The target is a bacterial TfoX N-terminal domain-containing protein.

Target sequence: MNPSFASAIAPLFSDGDARCMGGMGVMLRDFVYMADPAGDDVYADHANARHVLARLKGQETPRMPPGGTPWADEKIALFEAWMRAWQP

Starting nanobody, numbered sequentially along its chain: QWQLVESGGGLVQAGGSLRLSCTASGFTSSEAIVGWYRQTAGNEREWVAWIKRGDITGYADSVKGRFTISRDNAKNTVYLQMNSLKPEDTAVYYCAARSSRPTAGYYKYYWGQGTPVTVSS

Co-folded model of the target and the binder:
Amino acid sequence: MNPSFASAIAPLFSDGDARCMGGMGVMLRDFVYMADPAGDDVYADHANARHVLARLKGQETPRMPPGGTPWADEKIALFEAWMRAWQP
Amino acid sequence: QWQLVESGGGLVQAGGSLRLSCTASGFTSSEAIVGWYRQTAGNEREWVAWIKRGDITGYADSVKGRFTISRDNAKNTVYLQMNSLKPEDTAVYYCAARSSRPTAGYYKYYWGQGTPVTVSS
């Protein structure tokens, strides 16, 4: 059973973080953006989501949430679970 | 300034073909991720195909085997060849580009204005 983006993932981001990151082009609550299958120079596929996950885990800079408390392990695990099937 | 202009849309019978073009200016399309997306009225935009450096491509399952994305670097243009068209392919088709480099984590999409495609039964 894989979580849905709309019901399980999009609500994990605060309104402020979504707005802030959206101004920089990272559309955290947009399924088309977050589930986009395209890779980049770093990731072979789904690069947008993989960069977000890496920043949530502190593996890329700048860390997410911007200026806020790091996500708890269970939130990160839920995001990782969604990434297994990319359900809308 | 990154700009994209789509062309080649129109009305075509089911089973027919169209080739869409996405001409880039202000950047070199072979150094970006360029994708095609489509949108029907009342629905969210959906991904169709993408191409990145090295002519590495991907396709949505609904179009695999029917659509081909390609690039002509001399014309700075990305194409979507659409064969075996079905009425459910009716949509406004958009191209979009973004940097392939994740520097500072910014992946702003630059969108064209769209080209309508109607597939009649």

All structures and binding changes described here are computational predictions, not measurements.

The first round mutates Ser100 to Gly in the binder's CDR3 loop and is predicted to be neutral. Serine hydrogen-bonds to target Asp41 through both backbone and side chain. Glycine keeps only the backbone bond, which suggests that the hydroxyl is dispensable. The starting nanobody remains the working design.

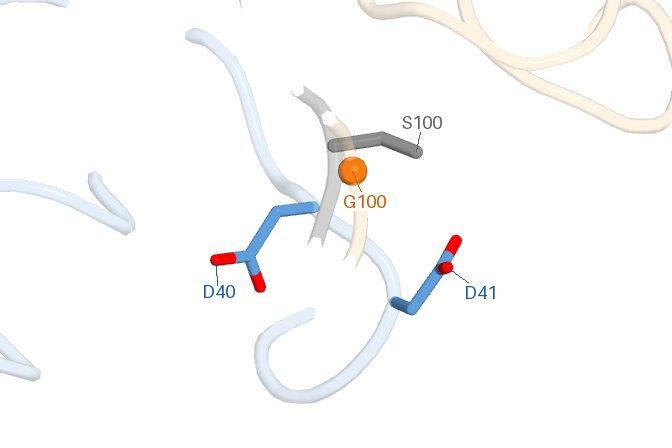
Ser100 to Gly beside target Asp40 and Asp41, with the old side chain gray, the new one orange and target residues blue. The close-ups each come from a single predicted structure, whose polar contacts are dashed; the text goes by what most predictions agree on, which may be fewer bonds.

Changing Gly105 to Asp, also in CDR3, is predicted to be deleterious. The glycine backbone hydrogen-bonds to target Arg55, whereas aspartate finds no lasting partner, and binder Tyr107 loses its bond to target Asp40. The added side chain may disturb the loop's shape, and glycine stays.

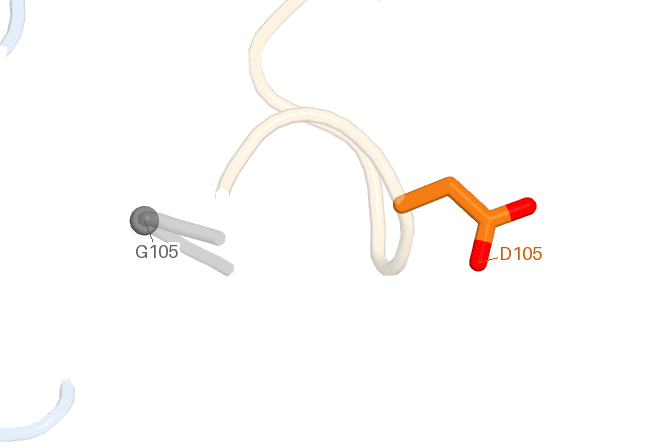
Gly105 to Asp, with the old binder superimposed on the new pose and no target residue near enough to draw.

Pro102 to Thr in CDR3 is predicted to be deleterious. Proline rests against target His51, but with threonine the model cannot place the binder reliably, so the new contacts are unknown. The mutation is dropped.

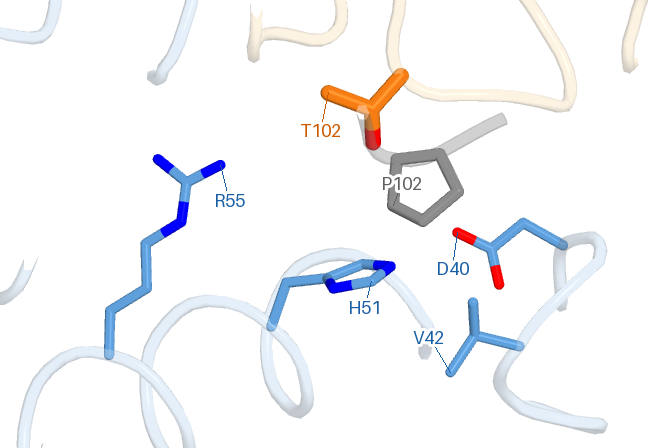
Pro102 to Thr near target Asp40, Val42, His51 and Arg55.

For Tyr109 to Arg, farther along CDR3, the predicted effect is deleterious. Tyrosine lies against target Tyr33 and hydrogen-bonds to target Asp36 and Asn48. Arginine yields no trustworthy pose, perhaps because a flexible, charged chain cannot replace a rigid ring with a polar tip. Tyrosine is retained.

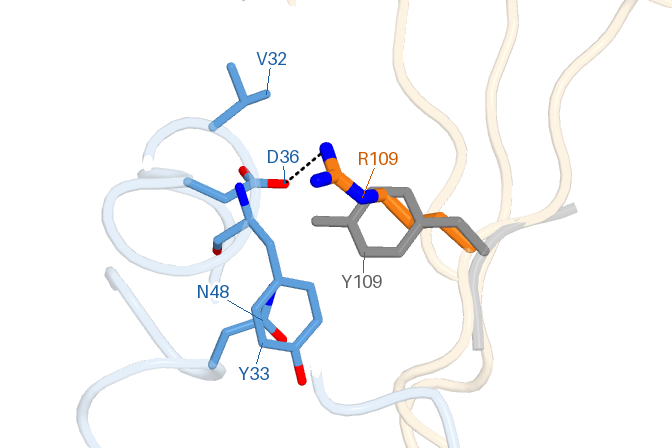
Tyr109 to Arg among target Val32, Tyr33, Asp36 and Asn48.

In CDR2, Lys52 to Arg is predicted to be neutral. Both residues touch target Gly39 and hydrogen-bond to the backbone of target Asp40. Arginine adds packing against that aspartate, but hydrogen bonds from binder Ser100 and Gly105 disappear, possibly offsetting the gain. The working design keeps lysine.

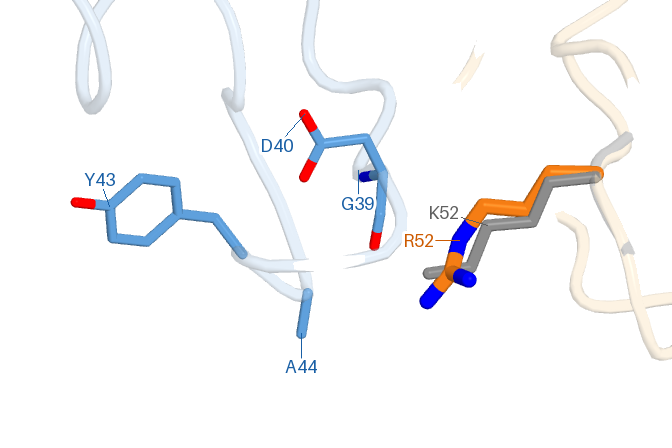
Lys52 to Arg beside target Gly39, Asp40, Tyr43 and Ala44.

At the same position, Lys52 to Thr is predicted to be strongly deleterious and is discarded. No reliable pose emerges. Since lysine and arginine both serve, reaching the target backbone at Asp40 probably takes a long hydrogen-bond donor, and positive charge may also suit this acidic loop.

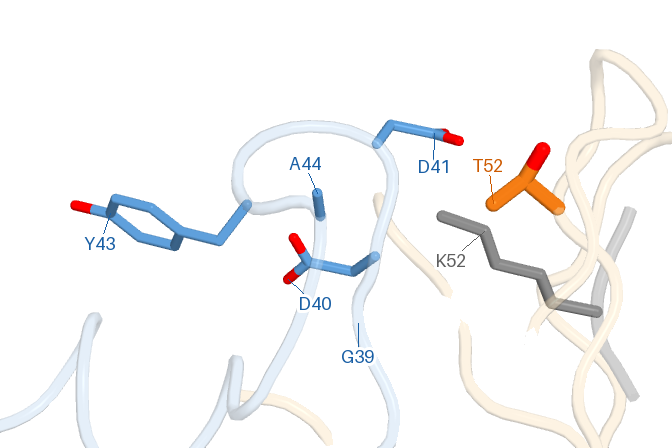
Lys52 to Thr near target Gly39, Asp40, Asp41, Tyr43 and Ala44.

Back in CDR3, Tyr107 to Asn is predicted to be beneficial. Tyrosine packs against target Tyr33 and hydrogen-bonds to target Asp40, while asparagine bonds to target Asn48 instead. A compact amide, able to donate and accept hydrogen bonds, seems to fit here better than a large ring. Asn107 enters the working design.

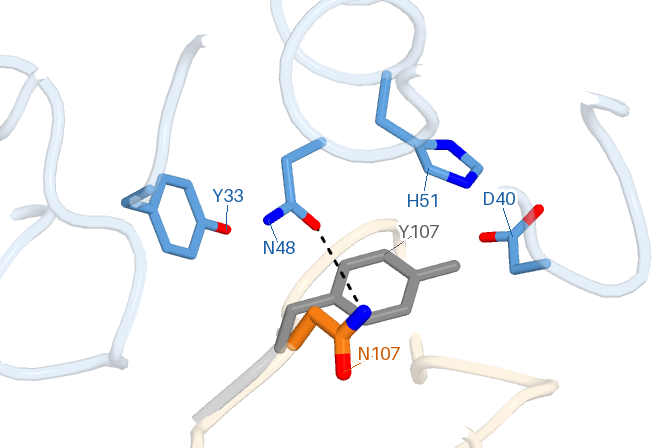
Tyr107 to Asn among target Tyr33, Asp40, Asn48 and His51.

The next round changes Ile33 to Val in the binder's CDR1 and is predicted to be strongly beneficial. Both side chains touch target Asp40. Elsewhere, binder Lys52 and Ser100 gain packing against target Gly39 and Asp41, respectively, and binder Asn107 forms a backbone hydrogen bond with target Met24. Removing one carbon may let the surfaces settle closer together. Val33 is carried forward.

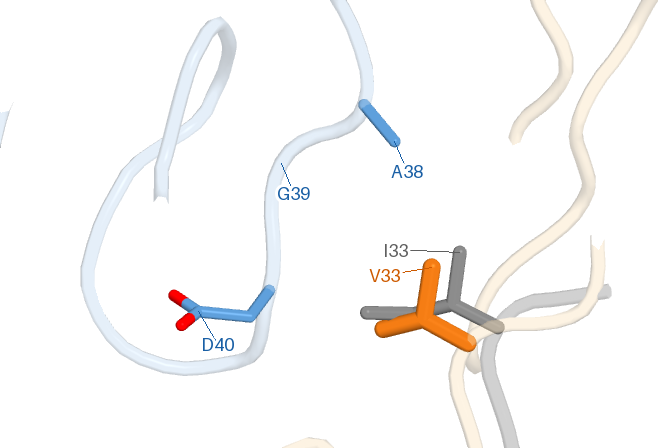
Ile33 to Val beside target Ala38, Gly39 and Asp40.

A strongly deleterious effect is predicted for Pro102 to Leu in CDR3. Leucine still touches target His51, but binder Ser100 and Arg101 no longer pack against target Asp41. Hydrophobic contact alone appears insufficient, and proline's ring may be needed to shape the loop. Proline stays.

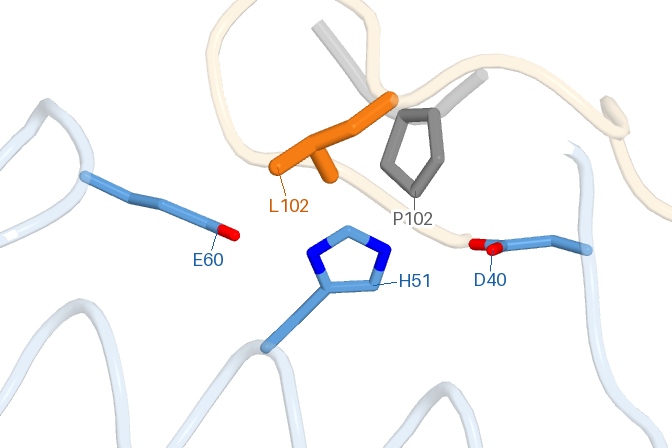
Pro102 to Leu near target Asp40, His51 and Glu60.

Mutating Arg98 to Ser near the base of CDR3 is predicted to be strongly deleterious. Arginine forms a salt bridge with target Asp36, whereas the short, uncharged serine makes no persistent contact. The contacts that arrived with binder Val33 also vanish, suggesting that arginine anchors a wider region. It is retained.

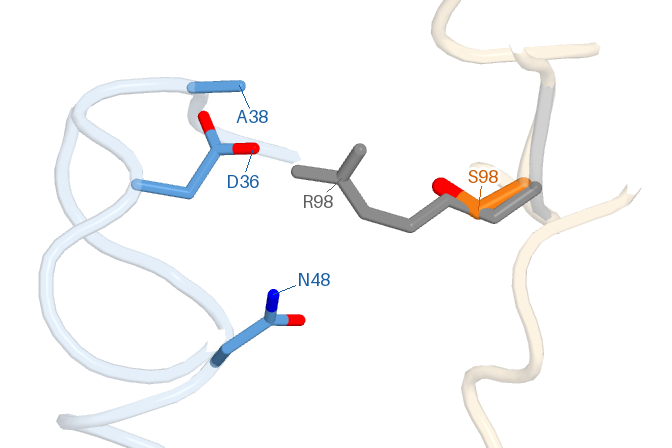
Arg98 to Ser near target Asp36, Ala38 and Asn48.

Two CDR3 mutations, Ser100 to Gly and Lys108 to Pro, are together predicted to be beneficial. Glycine preserves the backbone bond to target Asp41, and either residue at 108 only grazes target Met24 and Gly25. Binder Arg53 gains packing against target Asp41 and binder Arg98 a hydrogen bond to target Asn48, although binder Arg101 loses a salt bridge and Gly105 a hydrogen bond. Altered backbone preferences may explain the benefit, but neither mutation can be credited alone. Both join the working design.

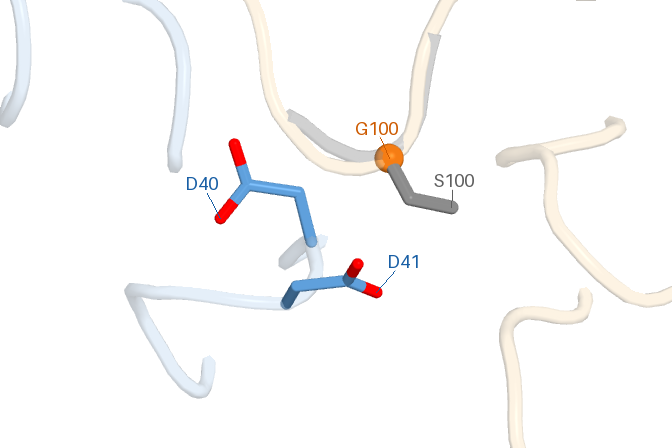
Ser100 to Gly beside target Asp40 and Asp41.

Pairing Val33 to Ile in CDR1 with Gly100 to Ser in CDR3 is predicted to be deleterious. Their direct contacts with target Asp40 and Asp41 persist, but binder Lys52 and Arg53 lose packing against those aspartates, and the lysine loses a bond to the backbone of target Tyr43. The larger pair may hold the target loop away from CDR2. Neither reversion is kept.

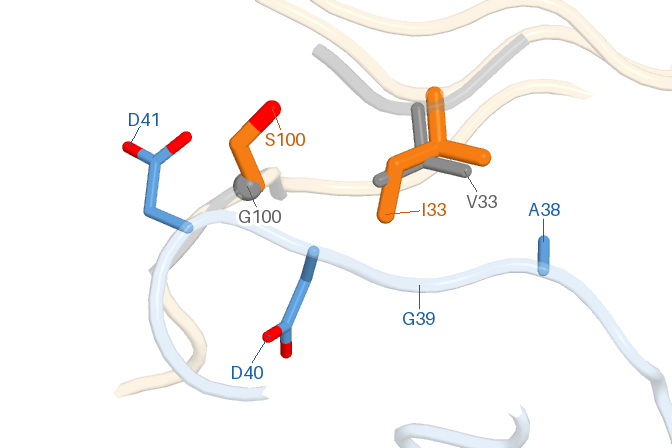
Val33 to Ile and Gly100 to Ser along target Ala38, Gly39, Asp40 and Asp41.

Arg98 to Ser with Ala104 to Val, both in CDR3, is predicted to be strongly deleterious. Serine gives up the salt bridge to target Asp36 and the hydrogen bond to target Asn48, while either residue at 104 merely brushes target Met24 and Pro62. Losing arginine is the likelier cause, given its earlier effect alone. The pair is discarded.

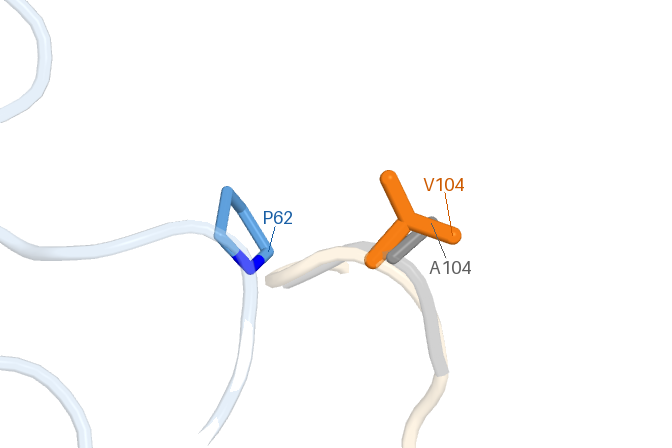
Ala104 to Val near target Pro62.

For Pro102 to Gly in CDR3, the prediction is strongly deleterious. Glycine trades packing against target His51 for a backbone bond to target Asp41. Binder Ala104 now reaches target Arg55, but the framework's Trp47 loses contacts with target Phe31 and Val32. As threonine and leucine also fare poorly, proline's rigidity probably matters, and it remains in place.

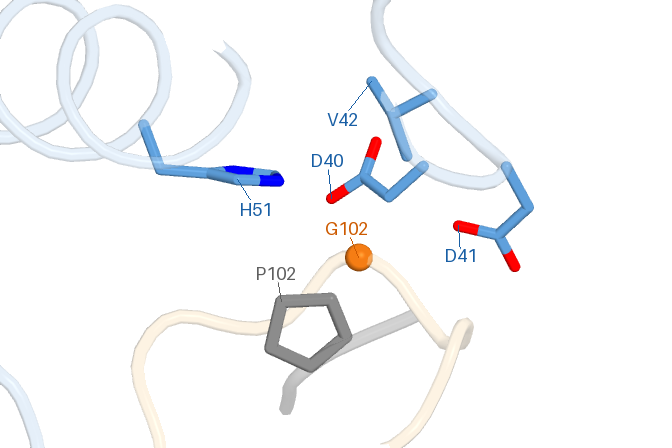
Pro102 to Gly near target Asp40, Asp41, Val42 and His51.

Combining Arg98 to Phe and Gly100 to Lys in CDR3 is predicted to be strongly deleterious. The modelled complex is too uncertain to interpret. Phenylalanine cannot form a salt bridge with target Asp36, and lysine may crowd the backbone pairing with target Asp41, but their effects cannot be separated. The working design is unchanged.

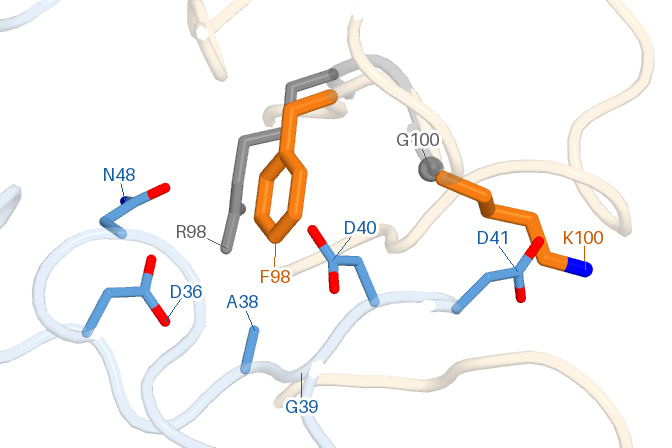
Arg98 to Phe and Gly100 to Lys near target Asp36, Asp40, Asp41 and Asn48.

Tyr109 to Ser in CDR3 is predicted to be strongly deleterious and is set aside. Serine maintains none of tyrosine's contacts with target Tyr33, Asp36 and Asn48, and binder Trp47 loses contacts too. A hydroxyl apparently needs the ring's reach and packing surface to be useful here.

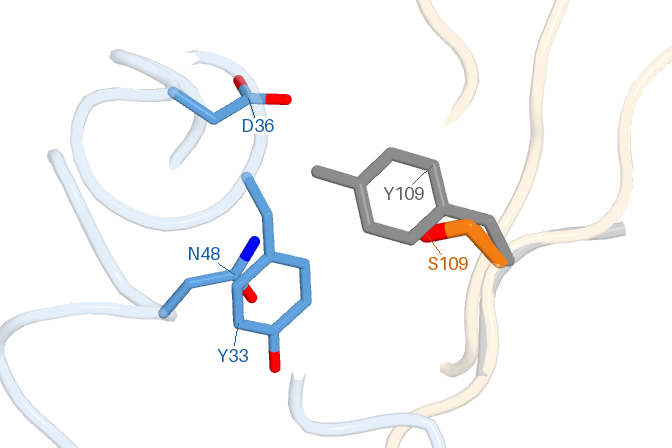
Tyr109 to Ser among target Tyr33, Asp36 and Asn48.

In CDR2, Trp50 to Phe with Arg53 to Tyr is predicted to be strongly deleterious. Phenylalanine still lies against target Pro37 and Ala38, but tyrosine scarcely meets target Asp41, arginine's salt-bridge partner. Binder Arg101 picks up a bridge to that aspartate, while binder Trp47 loses its hold on target Phe31 and Val32. Either mutation could be responsible, and neither is adopted.

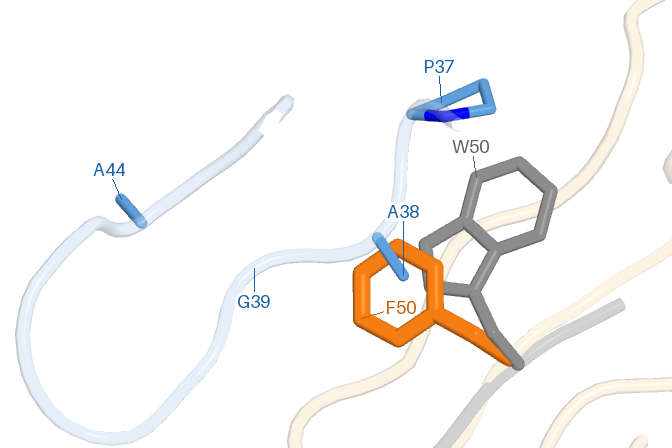
Trp50 to Phe beside target Pro37, Ala38, Gly39 and Ala44.

Changing Val33 to Arg in CDR1 is predicted to be strongly deleterious. Valine sits against target Asp40, yet the opposite charge of arginine produces no dependable pose. Together with the preference for valine over isoleucine, this suggests that space is tight. Valine stays.

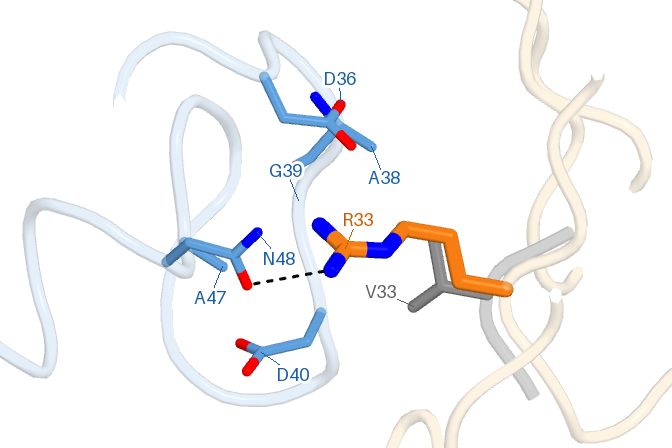
Val33 to Arg near target Asp36, Ala38, Gly39, Asp40, Ala47 and Asn48.

Asn107 to Arg in CDR3 is predicted to be deleterious. Arginine keeps the backbone bond with target Met24 but exchanges hydrogen bonds to target Tyr33 and Asn48 for a salt bridge with target Asp40. Binder Arg53 and Arg101 also lose packing against target Asp41. Like tyrosine, arginine may be too bulky for the best fit, and asparagine is retained.

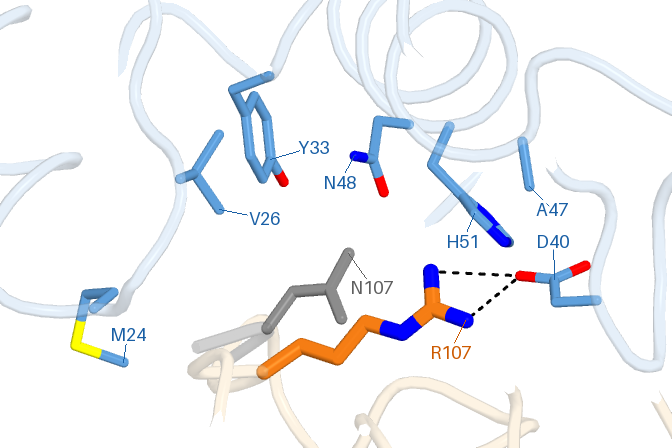
Asn107 to Arg among target Met24, Tyr33, Asp40, Asn48 and His51.

The best design overall carries Ile33 to Val, Ser100 to Gly, Tyr107 to Asn and Lys108 to Pro. It is predicted to bind far better than the starting nanobody, and its interface is modelled with confidence.

Final sequence: QWQLVESGGGLVQAGGSLRLSCTASGFTSSEAVVGWYRQTAGNEREWVAWIKRGDITGYADSVKGRFTISRDNAKNTVYLQMNSLKPEDTAVYYCAARSGRPTAGYNPYYWGQGTPVTVSS

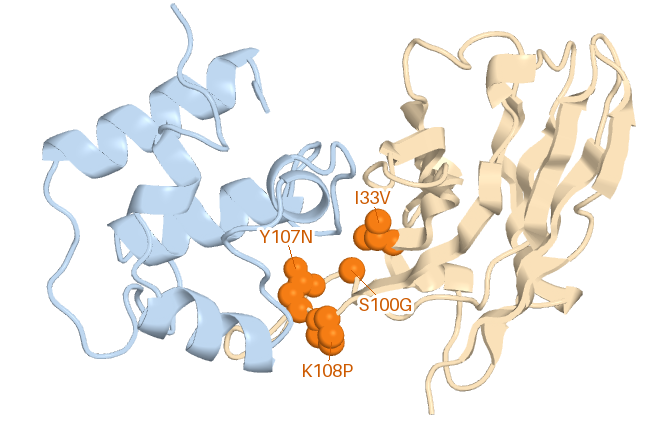
The final complex, with the target pale blue, the binder pale orange and side chains that differ from the start as orange spheres.

The predictions favor a binder that meets the target's acidic loop, Asp36 to Asp41, with long, positive side chains: Arg98 for target Asp36, lysine or arginine at 52 for the backbone of target Asp40, and probably Arg53 for target Asp41. Around them, binder Tyr109 links target Tyr33, Asp36 and Asn48, and binder Pro102 rests on target His51. The binder's aromatic Trp47, Trp50 and Tyr106 supply further packing, though none is tested alone.

Close to the target, the predictions favor compact residues: valine at 33, asparagine at 107, and glycine at 100 in combination with proline at 108. They disfavor shortening binder residues 52, 98 or 109, replacing Pro102 and putting aspartate at 105. They also disfavor arginine at 33, 107 or 109, where fit appears to matter more than charge, even beside a target aspartate.